Designing a minibinder against a Mov34/MPN/PAD-1 family protein

The surface this binder covers is mixed ground: greasy and aromatic side chains, with several positively charged lysines set among them. The target is a Mov34/MPN/PAD-1 family protein from Bacteroidota, and the sequence shown may be only one of its domains. The binder is a 72-residue minibinder. All structures and effects on binding here are computed, read from a structure prediction model's view of the interface, and none is measured.

Target sequence: MSNMCKAIRFKLPNNEILQINGDVIKKLSSFKQIESKSTEAGGILLGRIIKETNHLIIDELTIPSHNDVRKRFYFKRNKNSHQEIVDIRWLESDKTENYFGEWHTHAEDIPIPSSVDKNDWRRRVKEDKLFLFFLISIIVGRKNIGVWLTDKNKKTVKLRKINVGI
Starting binder sequence: MADRVAPGAELERNGNFLFVEIPGFPEVAIWVSPTTTAEITVRDDEAVITLYDPNKPEPEVHVIRRGERYRP

Predicted complex (target, then binder):
Amino acid sequence: MSNMCKAIRFKLPNNEILQINGDVIKKLSSFKQIESKSTEAGGILLGRIIKETNHLIIDELTIPSHNDVRKRFYFKRNKNSHQEIVDIRWLESDKTENYFGEWHTHAEDIPIPSSVDKNDWRRRVKEDKLFLFFLISIIVGRKNIGVWLTDKNKKTVKLRKINVGI
Amino acid sequence: MADRVAPGAELERNGNFLFVEIPGFPEVAIWVSPTTTAEITVRDDEAVITLYDPNKPEPEVHVIRRGERYRP
Repeated sequence: MSNMCKAIRFKLPNNEILQINGDVIKKLSSFKQIESKSTEAGGILLGRIIKETNHLIIDELTIPSHNDVRKRFYFKRNKNSHQEIVDIRWLESDKTENYFGEWHTHAEDIPIPSSVDKNDWRRRVKEDKLFLFFLISIIVGRKNIGVWLTDKNKKTVKLRKINVGI
Repeated sequence: MADRVAPGAELERNGNFLFVEIPGFPEVAIWVSPTTTAEITVRDDEAVITLYDPNKPEPEVHVIRRGERYRP
């Protein structure tokens, strides 16, 4: 079996670190839209802040459920199905695992958010109940993964990947 | 300028985050700078967190509600 996926780190605008754990990267990658009939996948991102380092760690995600709408260029999560998982993880983690953002796939090699994606992210920062008062968004392309942050002022920025090891 | 917090509320500064714990409210982590000070007031079912920074023209205000759960 091949190499284990390593965690990927990004620099946040406040110079803190966002880490996406390797098992999350592996799971995200398993949903790539490789074949012409592949449908979009998506879900939410769960994570925590490690107080000793102030790293934001995404260590869990939800995956598509039976009630989600999945088409080649469209994904809409069923709100209740994913909310139930958020509540369960929150309780099981002694209230340390929280809703950090959302993810979905694009049928393209290098993911670029559409205006619809950006408008949805800005709406969610305003309307969702967030632990962080900003939203992390991941788009999974066939060859690359992009990560964005949207804050309450509706500004969306692409996060810069840190290419050196921890 | 010092932080001003409602009785029972606890603040913890760690790096560029301010962790806010208010009994009965969801815990939050807010992005702050070294010059940020916080005012926390609680009325009925609302907690208002106001962040003052002399390097910014206006305070930043966050409102959370009692018993509120994080919702995607």

On the target, one helix offers Lys79, His82, Gln83, Val86 and Trp90. Nearby strands add Ile44, Ile49, Asn54, Leu56 and Tyr99, and a loop runs through Lys129, Phe131, Phe133 and Phe134. Nonpolar side chains should suit the greasy parts, and acidic ones the lysines. The starting binder has no reliable placement on this surface, so its contacts can't be read. Substitutions are tried on the best design so far and kept only if the prediction improves.

The first variant is Ala29Ser/Ile30Leu, two neighbors on the binder's third strand. Ser is slightly larger than Ala and polar, while Leu is a reshaped Ile. Following Ala29Ser/Ile30Leu, this binder is predicted to bind the target less tightly. The new model isn't placed reliably either, so no contact explains the drop. The starting design stays.

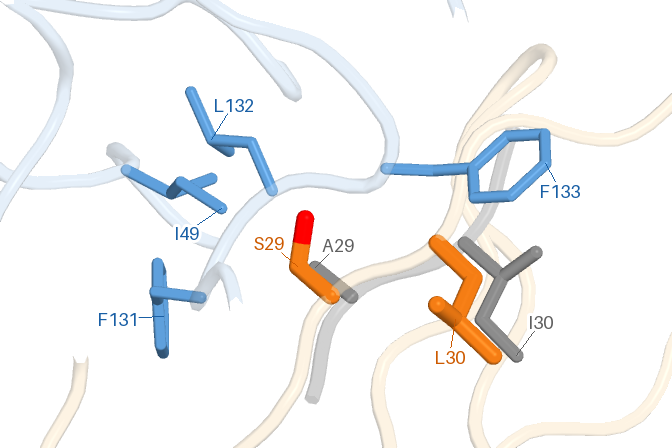
Close-up of Ala29Ser/Ile30Leu with target residues Ile49, Phe131, Leu132 and Phe133; the old side chains are gray, the new ones orange and the target's residues blue. The close-ups each come from a single predicted structure, whose polar contacts are dashed; a bond that most other predictions lack is treated as absent in the text.

Next comes Asn14Asp/Arg69Tyr. Position 14 is on the first strand and position 69 is in the loop near the end of the chain. One substitution adds a negative charge and the other removes a positive one. With Asn14Asp/Arg69Tyr, the binder is predicted to hold the target less firmly. Again there is no dependable placement, and the cause stays open. The starting design is still the one to beat.

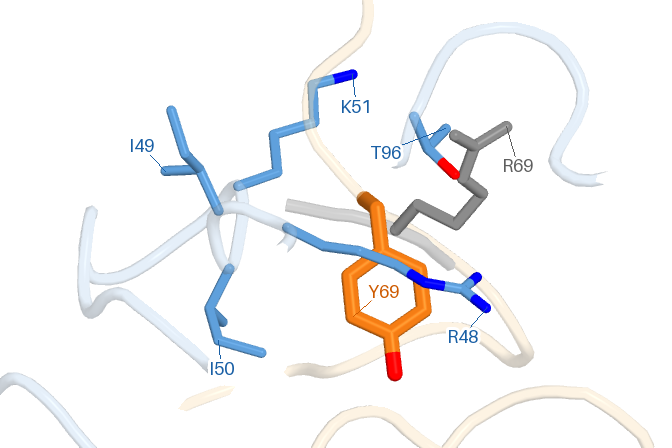
Close-up of Arg69Tyr, with the old binder laid onto the new pose, near target residues Arg48, Ile49, Ile50, Lys51 and Thr96.

Val28Leu/Glu60His pairs a slightly larger greasy residue on the third strand with the loss of an acid on the sixth. Predicted binding to the target after Val28Leu/Glu60His: unchanged, tentatively. The contacts remain unreadable, so the two effects can't be told apart. Neither substitution is kept.

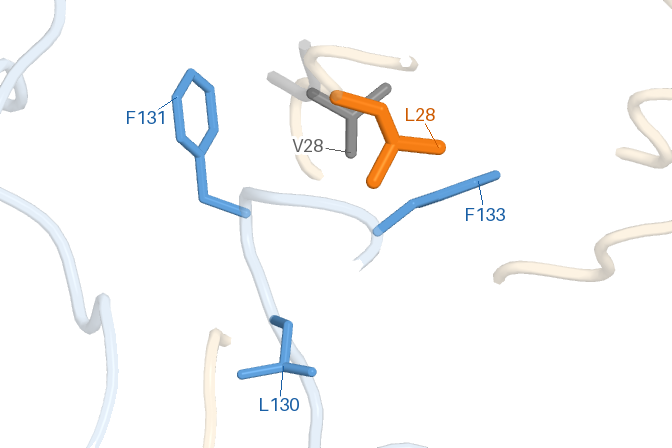
Close-up of Val28Leu with target residues Leu130, Phe131 and Phe133.

Glu27Leu/Arg71Val works in two loops and swaps a charged residue for a greasy one in each. For the variant with Glu27Leu/Arg71Val, predicted affinity matches that of the best design so far. With no reliable placement, the model can't say whether either charge matters. The starting design carries on.

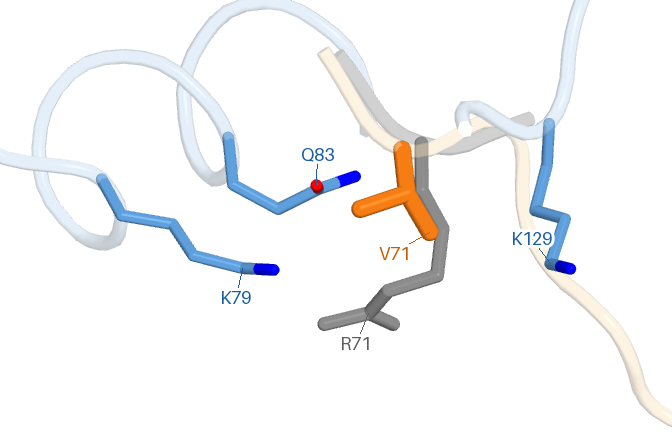
Close-up of Arg71Val with target residues Lys79, Gln83 and Lys129.

The same two positions change again in Glu27Asp/Arg71Gln. Asp keeps the acid but shortens it, and Gln is polar without a charge. If we introduce Glu27Asp/Arg71Gln, what we see is tighter predicted binding. Contacts can now be read: Gln71 pairs backbone to backbone with the target's Lys129 and lies against Lys79 and Lys129, while Asp27 only grazes Phe131. Removing a positive charge near two lysines may help, though the pair can't be separated. Both substitutions are carried forward.

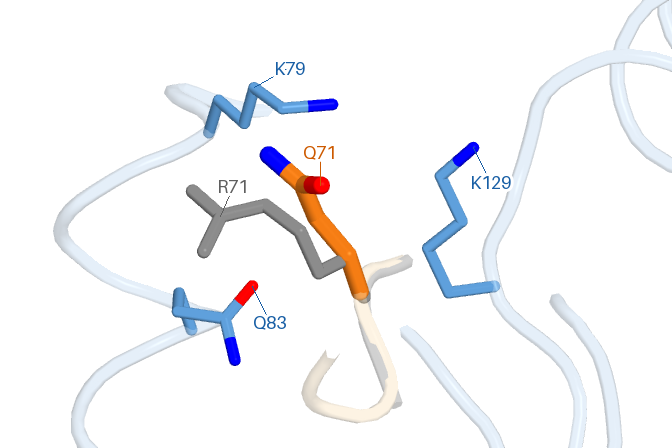
Close-up of Arg71Gln with target residues Lys79, Gln83 and Lys129.

Phe19Arg/Pro72Met comes next. Phe19, on the second strand, rests on the target's Ile49 and Lys51. Pro72, the last residue, touches Ile44, Gln83, Val86 and Tyr99, and its backbone hydrogen-bonds to Lys79. Following Phe19Arg/Pro72Met, this binder is predicted to bind the target as tightly as the best design so far. Arg19 moves over to Phe131, while Met72 keeps its neighbors and adds Arg77, His82 and a backbone hydrogen bond to Gln83. A gain at one position may be hiding a cost at the other. Neither substitution is kept.

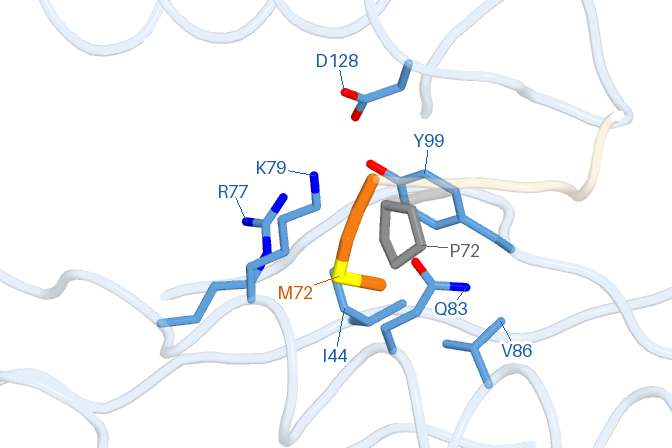
Close-up of Pro72Met with target residues Ile44, Arg77, Lys79, Gln83, Val86, Tyr99 and Asp128.

In Ala29Met/Glu68Asn, Ala29 starts out paired backbone to backbone with the target's Phe131 and lying against it. Glu68, in the loop near the end of the chain, forms a salt bridge with Lys129. With Ala29Met/Glu68Asn, the binder is predicted to hold the target far less firmly. The reliable placement is gone. Asn has no charge to offer Lys129, which probably contributes, but the larger Met29 may matter as much. The best design so far is unchanged.

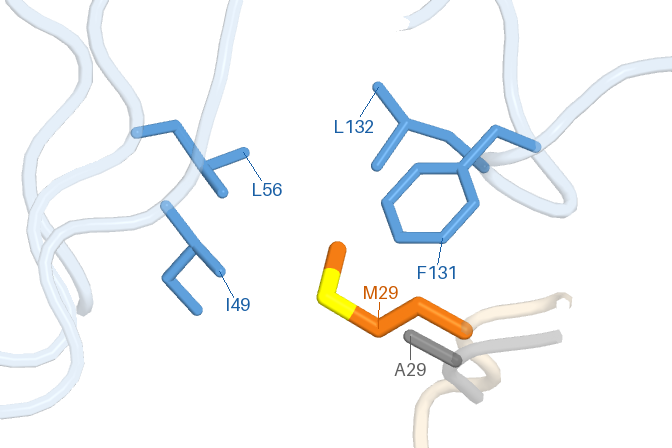
Close-up of Ala29Met with target residues Ile49, Leu56, Phe131 and Leu132.

Asn14Ser/Phe17Met touches the first two strands. Asn14's side chain hydrogen-bonds to the backbone of the target's Lys51, and its own backbone bonds to Asn54. Phe17 sits on Ile49, Asn54 and Leu56. Predicted binding to the target after Asn14Ser/Phe17Met: reduced, tentatively. Ser14 still bonds to Asn54 but loses Lys51, and Met17 makes only light contact with Ile49 and Asn54. The thinner contact at both positions plausibly accounts for the drop. Asn14 and Phe17 stay.

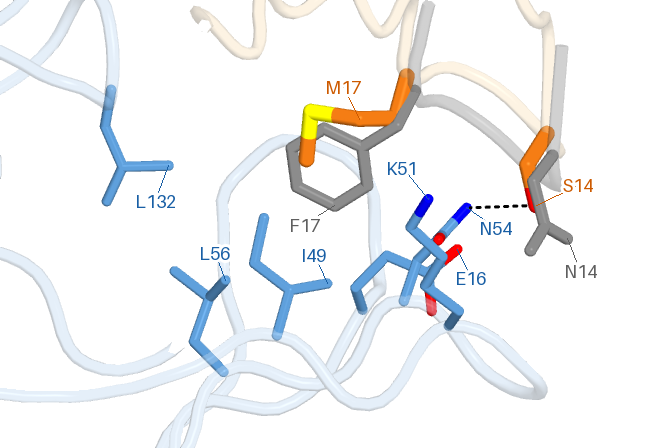
Close-up of Asn14Ser/Phe17Met with target residues Glu16, Ile49, Lys51, Asn54, Leu56 and Leu132.

Glu68Met/Gln71Tyr alters two residues that both meet the target's Lys129: Glu68 through its salt bridge, Gln71 through its backbone pairing. For the variant with Glu68Met/Gln71Tyr, predicted affinity falls below that of the best design so far. No dependable placement remains. Met can't form a salt bridge, a likely part of the loss, though Tyr71 may share the blame. Neither is kept.

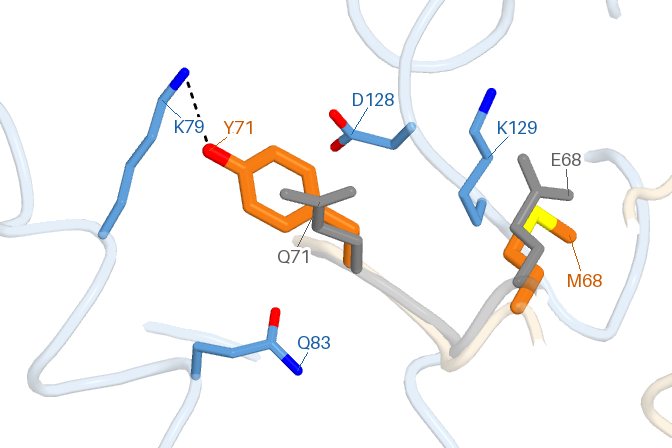
Close-up of Glu68Met/Gln71Tyr with target residues Lys79, Gln83, Asp128 and Lys129.

Pro23Glu/Asp27Glu/Gln71Arg changes three loop residues. Pro23 has no lasting contact with the target, Asp27 grazes Phe131, and Gln71 holds Lys129 and lies against Lys79. If we introduce Pro23Glu/Asp27Glu/Gln71Arg, what we see is looser predicted binding. The placement becomes unreliable, so the contacts don't show which of the three is responsible. Pro23, Asp27 and Gln71 remain.

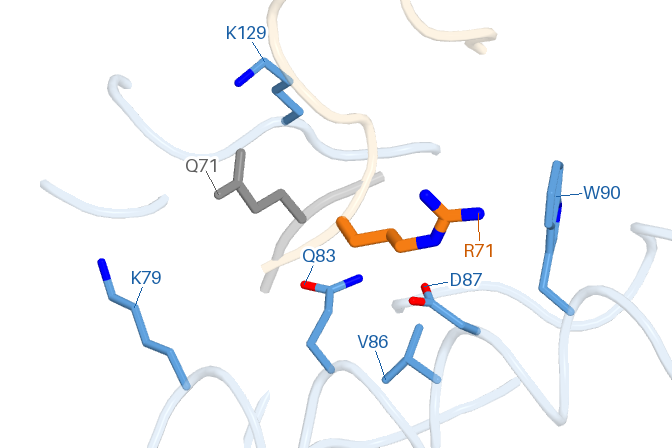
Close-up of Gln71Arg with target residues Lys79, Gln83, Val86, Asp87, Trp90 and Lys129.

Phe17Thr/His62Val follows. Phe17 has the same three neighbors as before, and His62, on the sixth strand, rests on the target's Phe133 and Lys152. Following Phe17Thr/His62Val, this binder is predicted to bind the target as tightly as the best design so far. Thr17 keeps only a faint touch on Asn54, and Val62 keeps Phe133 but not Lys152. The binder's Glu60 gains a salt bridge with Lys152, which may offset the smaller Thr. Neither substitution is carried forward.

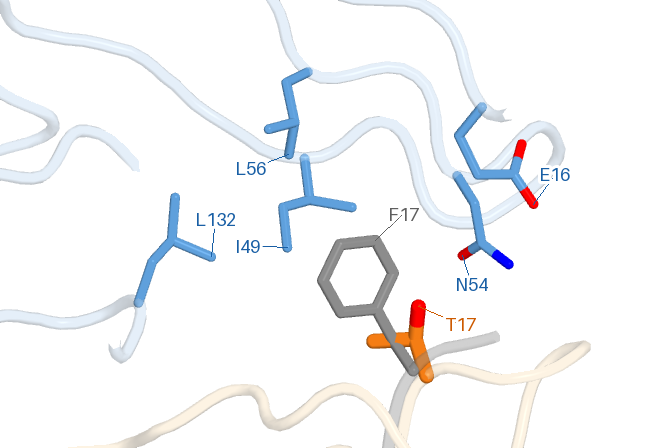
Close-up of Phe17Thr with target residues Glu16, Ile49, Asn54, Leu56 and Leu132.

Glu68Asp stands alone. It shortens the acid that bridges to the target's Lys129 and leaves its charge in place. With Glu68Asp, the binder is predicted to hold the target more firmly. Asp68 makes the same salt bridge and the same contact as Glu68, so the listed contacts don't explain the gain. Asp68 is carried forward.

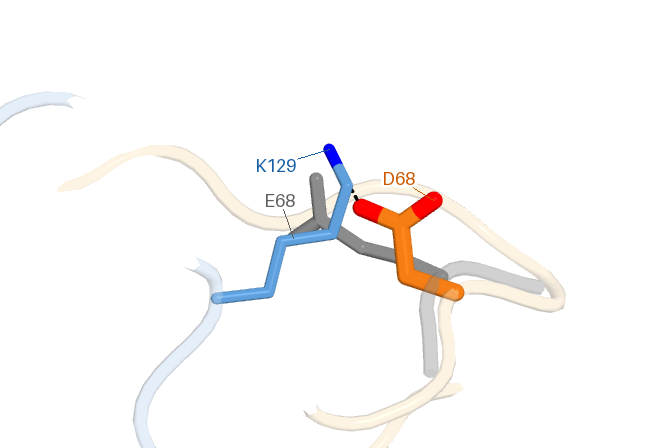
Close-up of Glu68Asp with target residue Lys129.

Glu60Ala/Asp68Glu puts the longer acid back at 68 and removes another on the sixth strand, where Glu60 only brushes the target's Asn153. Predicted binding to the target after Glu60Ala/Asp68Glu: reduced, tentatively. Glu68 again bridges to Lys129, and Ala60 has no lasting contact. The result fits a preference for Asp at 68, but the loss of Glu60 could also contribute. Glu60 and Asp68 stay.

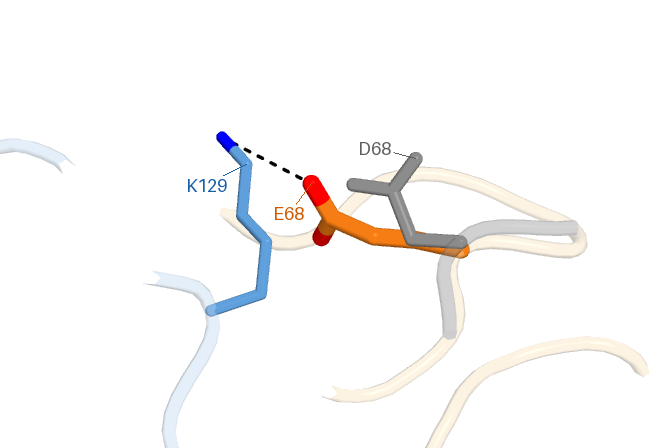
Close-up of Asp68Glu with target residue Lys129.

Trp31Met/Gln71Arg/Pro72Met combines a strand position with the end of the chain. Trp31 lies on the target's Leu12, Pro13, Asn14, Phe134 and Leu149. Gln71 is paired with Lys129, and Pro72 touches Ile44, Val86 and Tyr99. For the variant with Trp31Met/Gln71Arg/Pro72Met, predicted affinity rises far above that of the best design so far. Met31 keeps all its neighbors except Leu12, and Arg71 keeps the backbone pairing. Met72 now reaches Arg77, Lys79, His82 and Gln83 as well as Ile44 and Tyr99. That wider contact from a longer nonpolar side chain is a likely contributor, but the three can't be separated. All three are carried forward, which returns position 71 to its original Arg.

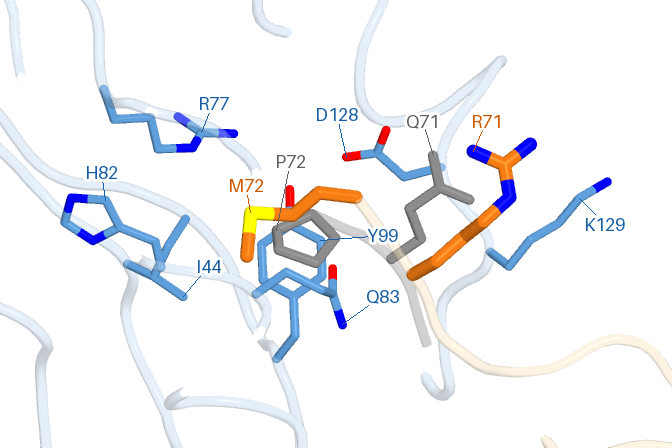
Close-up of Gln71Arg/Pro72Met with target residues Ile44, Arg77, His82, Gln83, Tyr99, Asp128 and Lys129.

In Asn14Arg/Tyr70Pro, Asn14 has its hydrogen bonds to the target's Lys51 and Asn54, and Tyr70, in the loop near the end of the chain, lies on Trp90, Asn98, Leu130 and Phe131. If we introduce Asn14Arg/Tyr70Pro, what we see is tighter predicted binding. Arg14 still bonds to the backbone of Lys51 and now lies against that residue too. Pro70 keeps Trp90 and Phe131 and adds a backbone hydrogen bond to Gln83. Other contacts shift in both directions, so the source of the gain is uncertain. Both substitutions are kept.

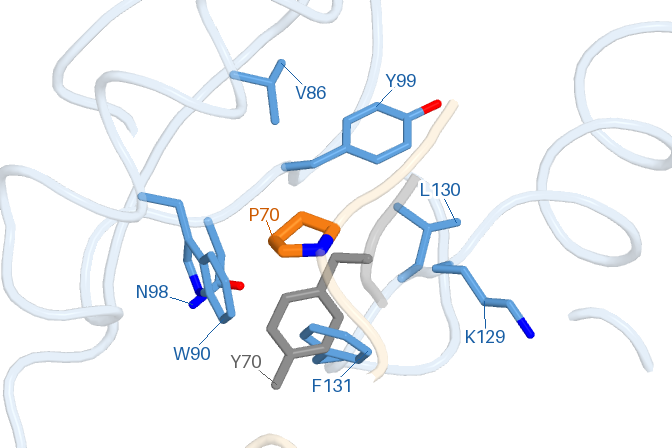
Close-up of Tyr70Pro with target residues Val86, Trp90, Asn98, Tyr99, Lys129, Leu130 and Phe131.

Arg14His/Glu21Ala/Met72Gln alters three contact residues. Arg14 holds Lys51 and Asn54, Glu21 on the second strand forms a salt bridge with Lys51, and Met72 spans the patch from Ile44 to Tyr99. Following Arg14His/Glu21Ala/Met72Gln, this binder is predicted to bind the target less tightly. His14 keeps only its contact with Lys51, and Ala21 touches nothing lasting. Gln72 gains hydrogen bonds to Arg77 and Lys79 but loses Ile44, and trading greasy contact for polar may be part of the cost. None of the three is kept.

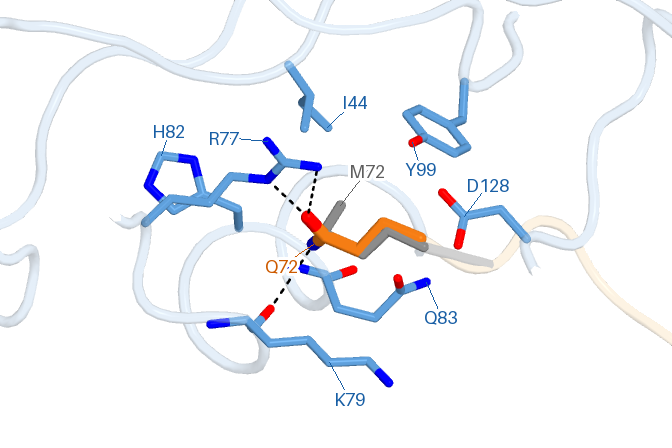
Close-up of Met72Gln with target residues Ile44, Arg77, Lys79, His82, Gln83, Tyr99 and Asp128.

The overall best is therefore the design that gained Asn14Arg/Tyr70Pro. It differs from the start by Asn14Arg, Glu27Asp, Trp31Met, Glu68Asp, Tyr70Pro and Pro72Met. It is predicted to bind far better than the starting design, and its modelled placement is confident.

Final binder sequence: MADRVAPGAELERRGNFLFVEIPGFPDVAIMVSPTTTAEITVRDDEAVITLYDPNKPEPEVHVIRRGDRPRM

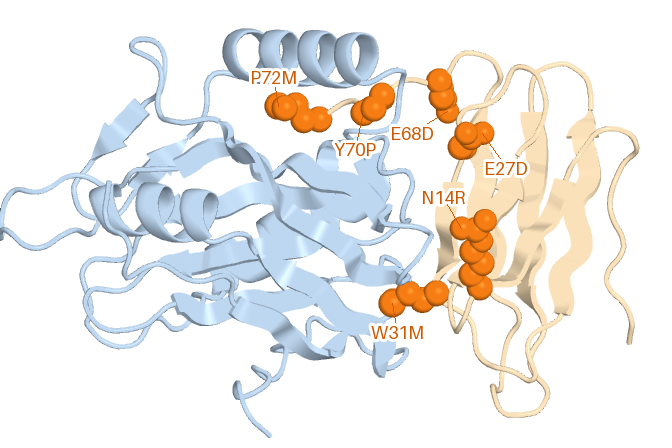
The whole final complex, with the target in pale blue, the binder in pale orange and the side chains that differ from the start as orange spheres.

What does this target want from a binder? The predictions favor an acid at position 68, facing the target's Lys129. Asp is the better choice, since that swap was tested alone, while Asn and Met both appear in weaker variants. At 72 they favor a long nonpolar side chain: Met spans Ile44, Arg77, His82 and Tyr99, though it brought no gain when paired with Phe19Arg. Position 71 holds Lys129 through its backbone, with either Gln or Arg, so its side chain looks less decisive. Tyr there appears only in a weaker variant.

On the strands, Ala29 pairs with Phe131 through its backbone and is best left alone, as both Ser and Met come with losses. Met31 suits the greasy patch around Pro13, Phe134 and Leu149. Arg14 and Glu21 both work at Lys51, and Asp, Ser and His at 14 all appear in weaker variants. Pro70 fits against Trp90 and Phe131. Position 17 is more forgiving: Thr costs nothing overall beside His62Val, although Met appears in a weaker variant. Most of these substitutions were tested in company, so apart from Glu68Asp each lesson is a lead and not a rule. Above all, avoid removing the acid that faces Lys129, or giving up nonpolar reach at the end of the chain.